# Fitting a minibinder to a PDZ domain

How can a small helical protein cover a surface where oily side chains lie among charges and exposed backbone? Burying the oily parts pays, but polar groups stripped of water need new partners. Our target, a PDZ domain-containing protein from Bacteroidota, poses this problem.

Target sequence: MGKSSFKVSMGIMPDYTFSGNGVLVDGVSENRPAEKAGVKTGDVIIQLGEHKVSDVQTYMQALNKFNKGQSTKVKLLRGKEELTLDLTF

Starting binder: SFLEALEELFEQFEKVETYKEFEKVLQRAQQVAQSEGSAAAEDFALLLAAFYELLFGYQEDGGGPFTPSQRKDYNRALRKFKRFIRKVRRSQ

Structure prediction before any mutation:
């Protein structure tokens, strides 16, 4: 537990100006869960585990459902393809 | 004004060297976003959430100065904040 309270994060920079459905990935931090899972800049995250992601707000709410060390599926759009990646927090 | 508060916050974020310092400025920024009832303030809250998501893992480094990789990420985030401020300024 220590002196800090942790939430999980996958280490992306969401594009807060994206107006479509989902979260547009505008950056991926080195050696963080998103990079290790294969998330790339330009991906649009649409689901995290069983939680649909429609914007940055719902994305952040979905993150609160997970704990450090937990594995889940990340569903995203890459161009016209829908991909499902295995991600561990 | 909201714009003046944003410019002051940017200067504070520029001085951040550690995650603990980032959290302190972030808390102040969140209060500014909550006290303003505009669409621009809602966008600012989303920008802050994006900062948090990007930098969250840095707290596990024990609170020391940002590494070069972390500084690069942080500087990218600052550039997006500066772009946001310019957008607000144009709308004034």
């Amino acid at each position: 537990m220590g002196k800090s309270s942790f939430k999980v994060s996958m280490g992306i920079m969401p594009d807060y100006t994206f107006s479509g459905n989902g979260v547009l990935v505008d950056g991926v931090s080195e050696n963080r869960p998103a990079e290790k899972a294969g998330v790339k800049t330009g991906d649009v995250i649409i689901q995290l585990g069983e939680h649909k992601v429609s914007d940055v707000q719902t994305y952040m709410q979905a993150l609160n459902k997970f704990n450090k060390g937990q594995s889940t599926k990340v569903k995203l759009l890459r161009g016209k393809e829908e991909l499902t990646l295995d991600l561990t927090f | 004004s909201f714009l003046e508060a944003l410019e002051e916050l940017f200067e504070q974020f520029e001085k951040v060297e550690t995650y603990k310092e980032f959290e302190k400025v972030l808390q102040r920024a969140q209060q500014v976003a909550q006290s303003e009832g505009s669409a621009a303030a809602e966008d600012f809250a989303l920008l802050l959430a994006a900062f948090y998501e990007l930098l969250f893992g840095y707290q596990e480094d024990g609170g020391g100065p940002f590494t070069p990789s972390q500084r690069k990420d942080y500087n990218r985030a600052l550039r997006k904040f500066k772009r946001f401020i310019r957008k607000v300024r144009r709308s004034q």

All structures and binding changes here are computed predictions, unconfirmed by measurement. Each round edits the template, the best design so far.

## Round 1: L47P, Q59M, R76Q

Problem: What follows from L47P in helix 3, Q59M in a loop and R76Q in helix 4?

Solution: The design ranks lower. Gln76 rests on target Met13 but loses arginine's hydrogen bond to the target Asp26 backbone. Pro47 still meets target Tyr16, position 59 has no lasting contact, and the binder shifts. Proline may disturb the helix, though no edit is isolated.

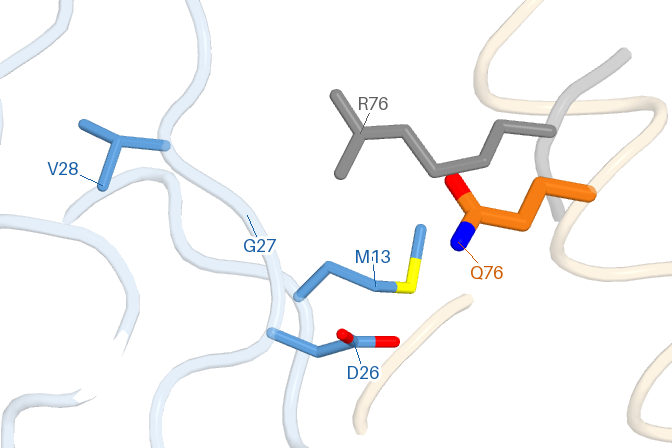
R76Q (old side chain gray, new orange) beside target Met13 and Asp26 (blue). The close-ups each come from a single predicted structure, whose polar contacts are dashed; the discussion ignores those that don't recur across predictions.

## Round 2: D43Q, E53N, R76F

Problem: How do D43Q and E53N in helix 3 fare with R76F?

Solution: Predicted affinity increases, and this becomes the template. Phe76 lies against target Met13, Asp26 and Gly27. Asn53 keeps target Tyr59 and Met60 but sheds glutamate's side-chain hydrogen bonds, while Gln43 only grazes target Tyr16 and Thr17. Binder Lys72 gains a salt bridge to target Glu30. Aromatic packing plausibly helps, but the credit belongs to the set.

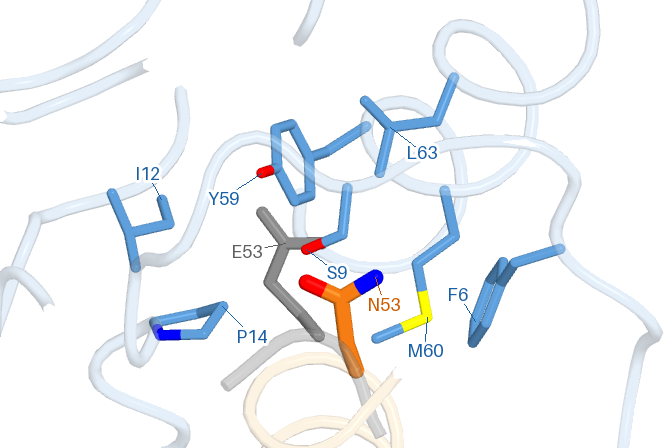
E53N near target Ser9, Tyr59 and Met60.

## Round 3: Q43W, S69N, F76H

Problem: What happens when Q43W joins S69N and F76H in helix 4?

Solution: The design ranks far lower. No reliable bound arrangement emerges, so contacts cannot tell us which edit is responsible.

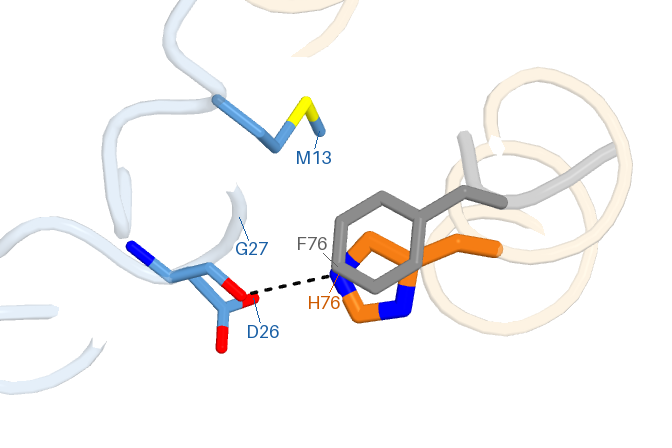
F76H with target Met13, Asp26 and Gly27.

## Round 4: A50S

Problem: Does adding a hydroxyl to helix 3 through A50S matter?

Solution: The rank holds about level. Serine keeps alanine's packing against target Met13 and Pro14 and hydrogen-bonds to the latter's backbone, perhaps just repaying the cost of leaving water.

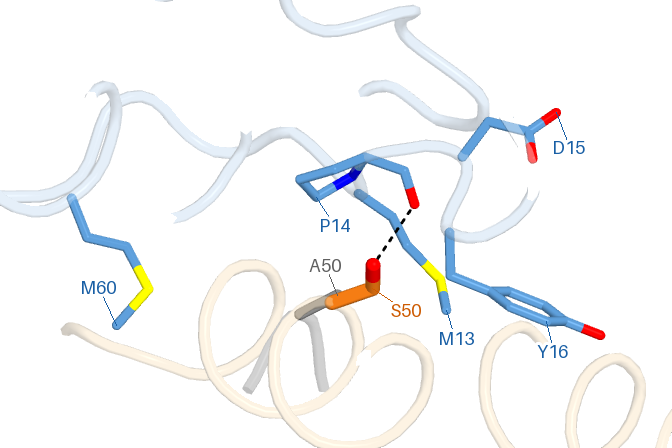
A50S beside target Met13 and Pro14.

## Round 5: L47A, A50V, K80H

Problem: What about L47A and A50V, with K80H in helix 4?

Solution: Predicted affinity hardly moves. Ala47 retains target Tyr16, while Val50 leaves target Met13 and reaches Tyr16 and Met60. His80 replaces a salt bridge to target Asp26 with a hydrogen bond and packing. Gains and losses may cancel.

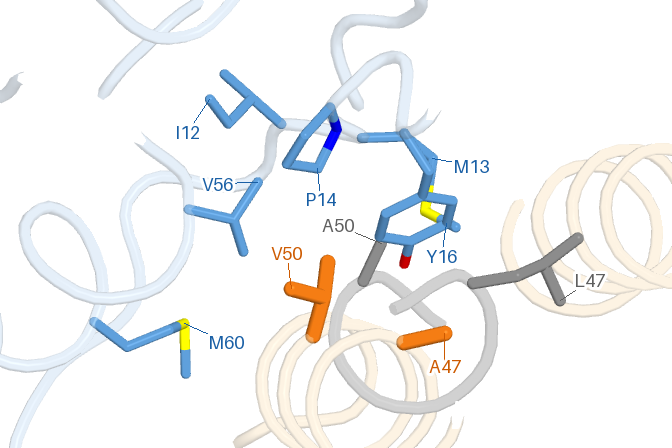
A50V and L47A near target Pro14, Tyr16 and Met60.

## Round 6: E60Q

Problem: E60Q removes a loop charge; what do you expect?

Solution: The design ranks about the same. A salt bridge to target Lys68 disappears, suggesting that this pair contributes little.

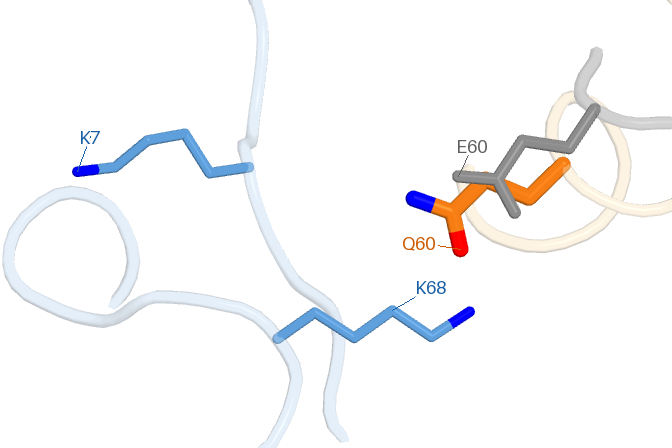
E60Q with target Lys7 and Lys68.

## Round 7: F56Y

Problem: What does F56Y do in the loop?

Solution: Predicted affinity stays similar. Either ring lies along target Phe6 through Ser9, and tyrosine's added hydrogen bond to the target Lys7 backbone brings no evident benefit.

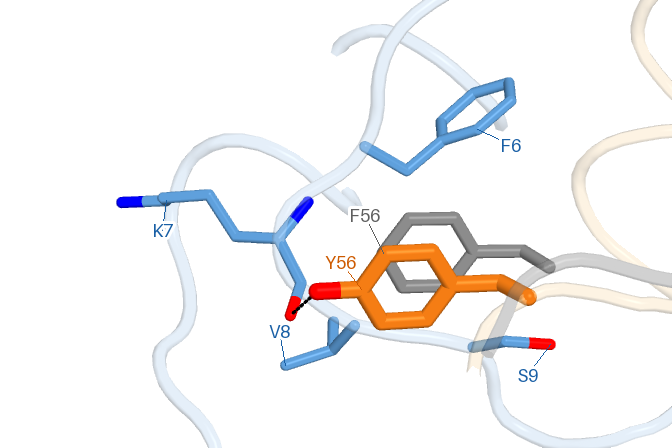
F56Y along target Phe6 through Ser9.

## Round 8: Q30N

Problem: Does shortening a helix 2 amide with Q30N matter?

Solution: The rank is essentially unchanged, which fits a position where neither amide holds on to the target.

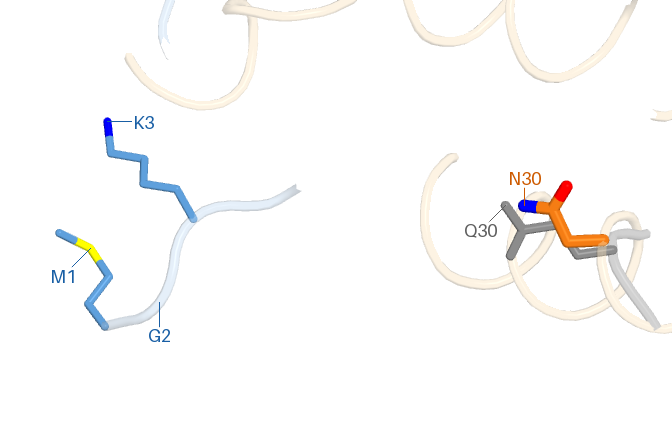
Q30N with target Met1, Gly2 and Lys3.

## Round 9: F56Y, F76Y, F84L

Problem: How does F56Y combine with F76Y and F84L in helix 4?

Solution: The design roughly ties with the template. Each position keeps its packing partners. The tyrosines hydrogen-bond to the target backbone at Lys7 and Asp26, and the Leu84 backbone bonds to target Tyr16, for no apparent net gain.

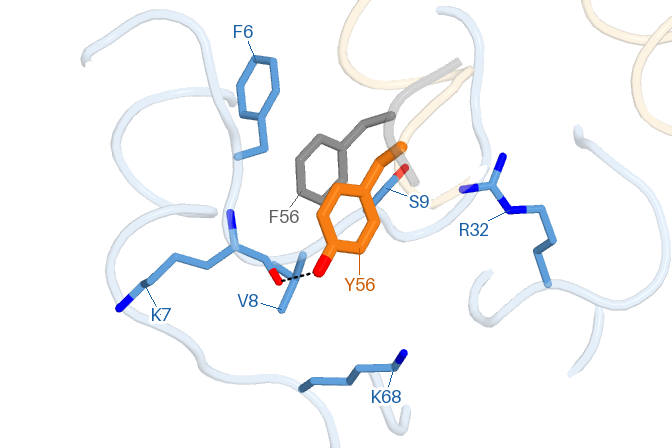
F56Y near target Phe6, Lys7 and Arg32.

## Round 10: L46R

Problem: What comes of putting a charge in helix 3 with L46R?

Solution: The design ranks higher and becomes the template. Leucine only brushes target Tyr16, whereas arginine lies against it and hydrogen-bonds to the target backbone at Tyr16 and Phe18. A long stem tipped with hydrogen-bond donors seems to suit a ring flanked by backbone carbonyls.

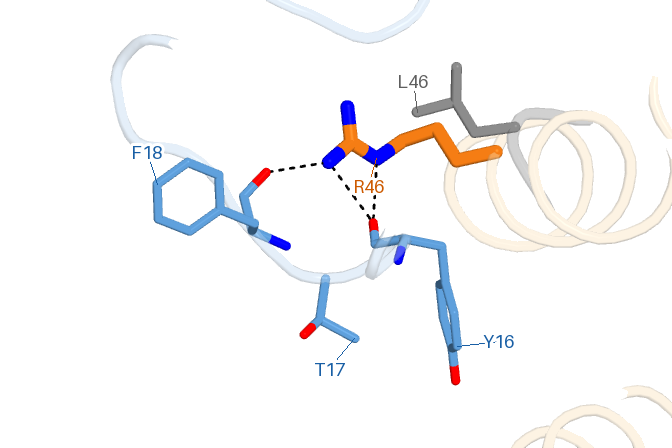
L46R beside target Tyr16, Thr17 and Phe18.

## Round 11: Y19F, Q34P, A77M

Problem: Where do Y19F and Q34P in helix 2, plus A77M in helix 4, take us?

Solution: Predicted affinity decreases sharply. Positions 19 and 34 make no stable target contact before or after, and Met77 meets target Met13 less fully than alanine does. Proline may disrupt helix 2, but the contacts leave the cause open.

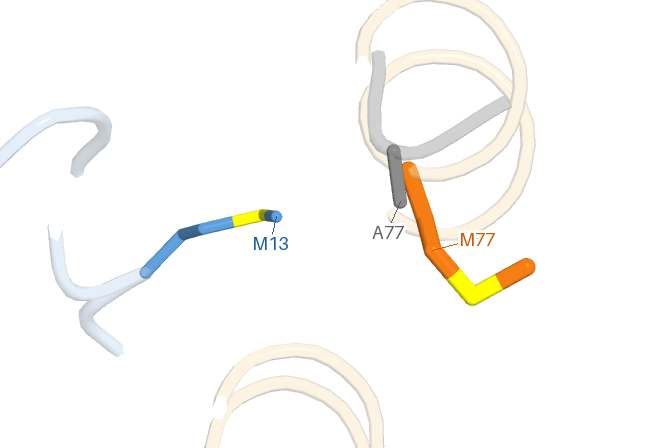
A77M beside target Met13.

## Round 12: F56K

Problem: What if F56K swaps the loop's ring for a charge?

Solution: The rank barely changes. Lysine keeps target Phe6 and Ser9 but loses Lys7, Val8 and a hydrogen bond to Arg32. A new bond from binder Gln59 to the target Ser4 backbone may compensate.

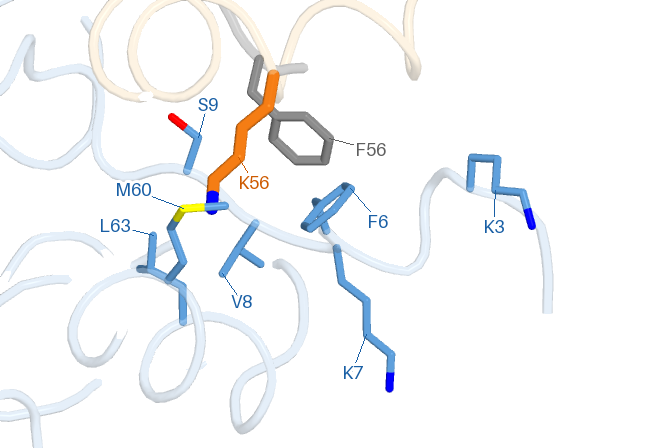
F56K along target Phe6 through Ser9.

## Round 13: Q30H, K80S, K87R

Problem: How does Q30H fare alongside K80S and K87R in helix 4?

Solution: The design ranks much lower. Ser80 hydrogen-bonds to target Asp26 but loses lysine's salt bridge there and its packing against target Met13. His30 and Arg87 settle against target Met1 and Thr17, respectively. Since His80 also lacks the bridge in round 5, lost packing may matter more, though neither round isolates it.

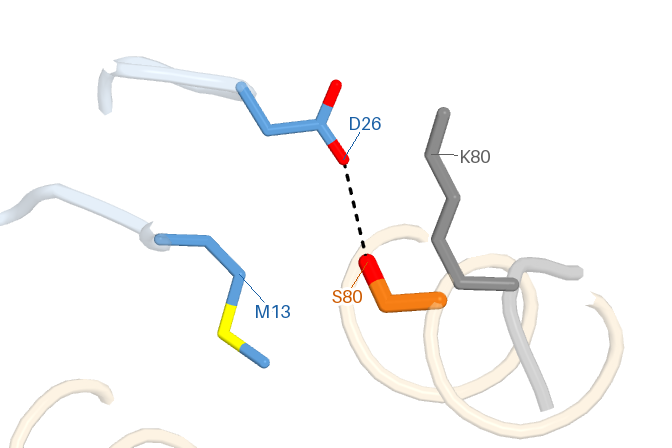
K80S near target Met13 and Asp26.

## Round 14: L54F

Problem: What does the extra bulk of L54F do in helix 3?

Solution: Predicted affinity is little changed. The ring keeps target Ile12 and Met13 and adds Gly11, Gly27 and Ser29, small residues that may offer little oily surface.

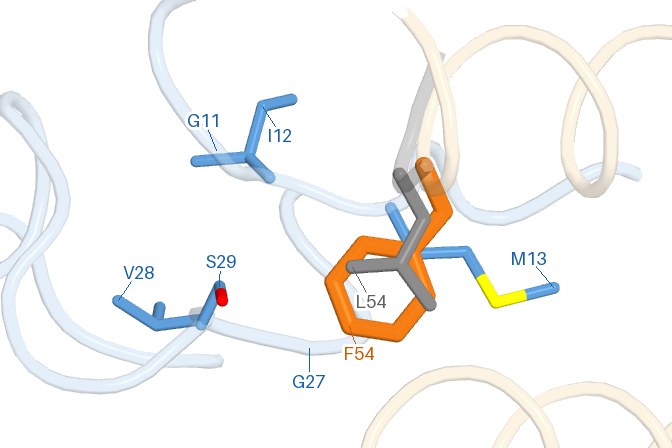
L54F among target Ile12, Met13 and Gly27.

## Round 15: R46I, L54I, D73E

Problem: What results from R46I and L54I, with D73E in helix 4?

Solution: There is a large decrease in predicted affinity. Ile46 touches target Tyr16 and Val56 but cannot make arginine's hydrogen bonds. Ile54 and Glu73 keep their partners, while binder Lys72 loses its bridge to target Glu30. Round 10 makes R46I a likely contributor, without clearing the others.

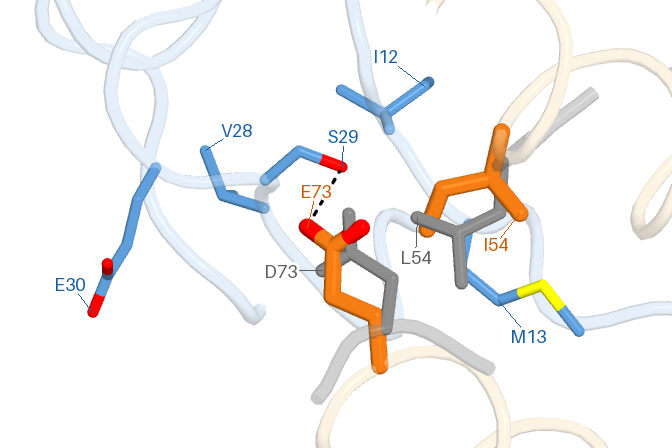
L54I and D73E near target Ile12, Met13 and Ser29.

## Round 16: Q43L

Problem: Does the oilier side chain of Q43L change anything?

Solution: The design ranks about level. Leucine firms up glutamine's glancing contact with target Tyr16, while the binder's Phe56 backbone loses its bond to target Arg32.

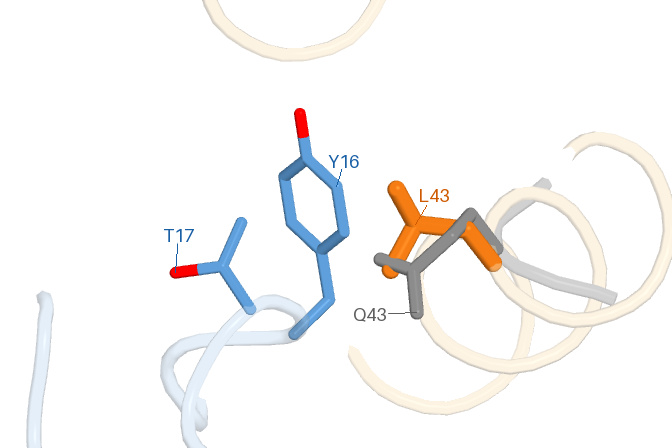
Q43L beside target Tyr16 and Thr17.

## Round 17: A49L

Problem: What happens when A49L lengthens a helix 3 side chain?

Solution: Predicted affinity increases, and the edit joins the template. Alanine scarcely reaches target Val56, whereas leucine nestles against both Val56 and Met60 on the target's helix, probably shielding their oily surfaces from water.

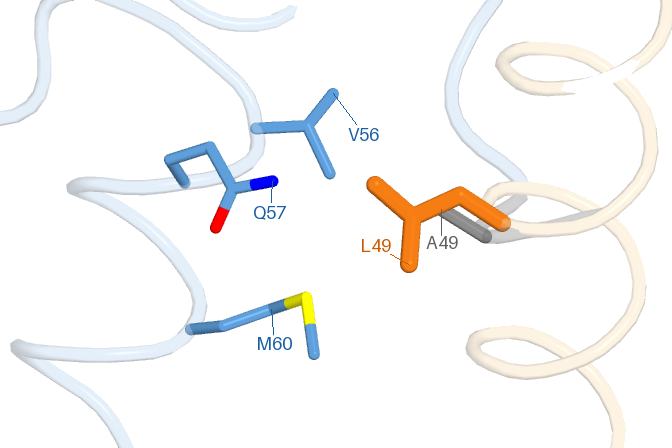
A49L beside target Val56, Gln57 and Met60.

## Round 18: L54F

Problem: How does L54F behave on this template?

Solution: The rank stays about the same. The ring spreads beyond target Ile12 and Met13 to Gly11 and Gly27 through Ser29, but a backbone hydrogen bond to target Arg32 goes. Wider contact again earns nothing evident.

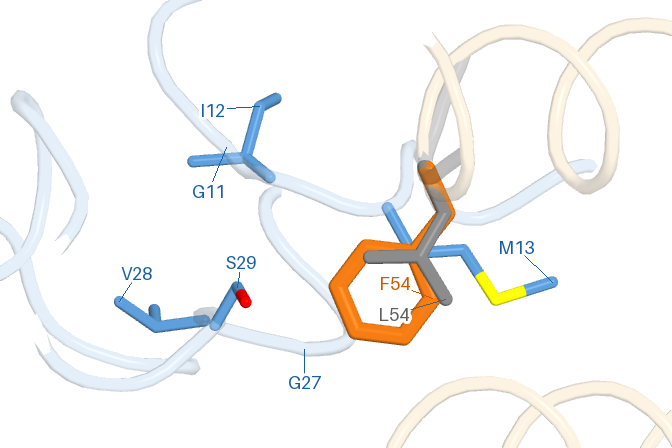
L54F among target Ile12, Met13 and Val28.

## What this target wants

The best design carries D43Q, L46R, A49L, E53N and R76F, and ranks far higher than the start.

Final binder: SFLEALEELFEQFEKVETYKEFEKVLQRAQQVAQSEGSAAAEQFARLLLAFYNLLFGYQEDGGGPFTPSQRKDYNFALRKFKRFIRKVRRSQ

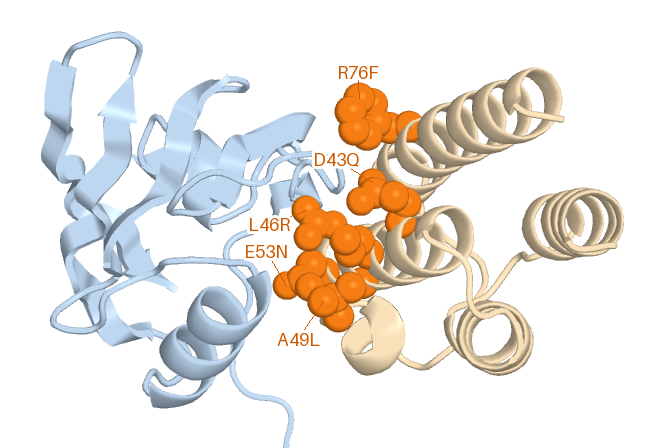
The final complex, with the target pale blue, the binder pale orange and changed side chains as orange spheres.

The predictions most clearly favor arginine at binder position 46, for the target backbone around Tyr16, and leucine at 49, for target Val56 and Met60. An aromatic ring at binder position 76 over target Met13 also looks suitable, although it arrives together with Gln43 and Asn53.

Binder Ala50, Leu54, Ala77 and Lys80 further surround target Met13, while binder Leu47 and Phe84 meet target Tyr16. Binder Lys72, Asp73 and Lys80 supply polar partners for target Glu30, Ser29 and Asp26, respectively. The binder's loop tolerates the edits tried at 56 and 60.

With less certainty, because these edits come in groups, the predictions disfavor helical prolines, serine at 80 and removing Arg46. They favor matching each side chain to its patch, since extra bulk or another hydrogen bond often leaves predicted affinity where it is.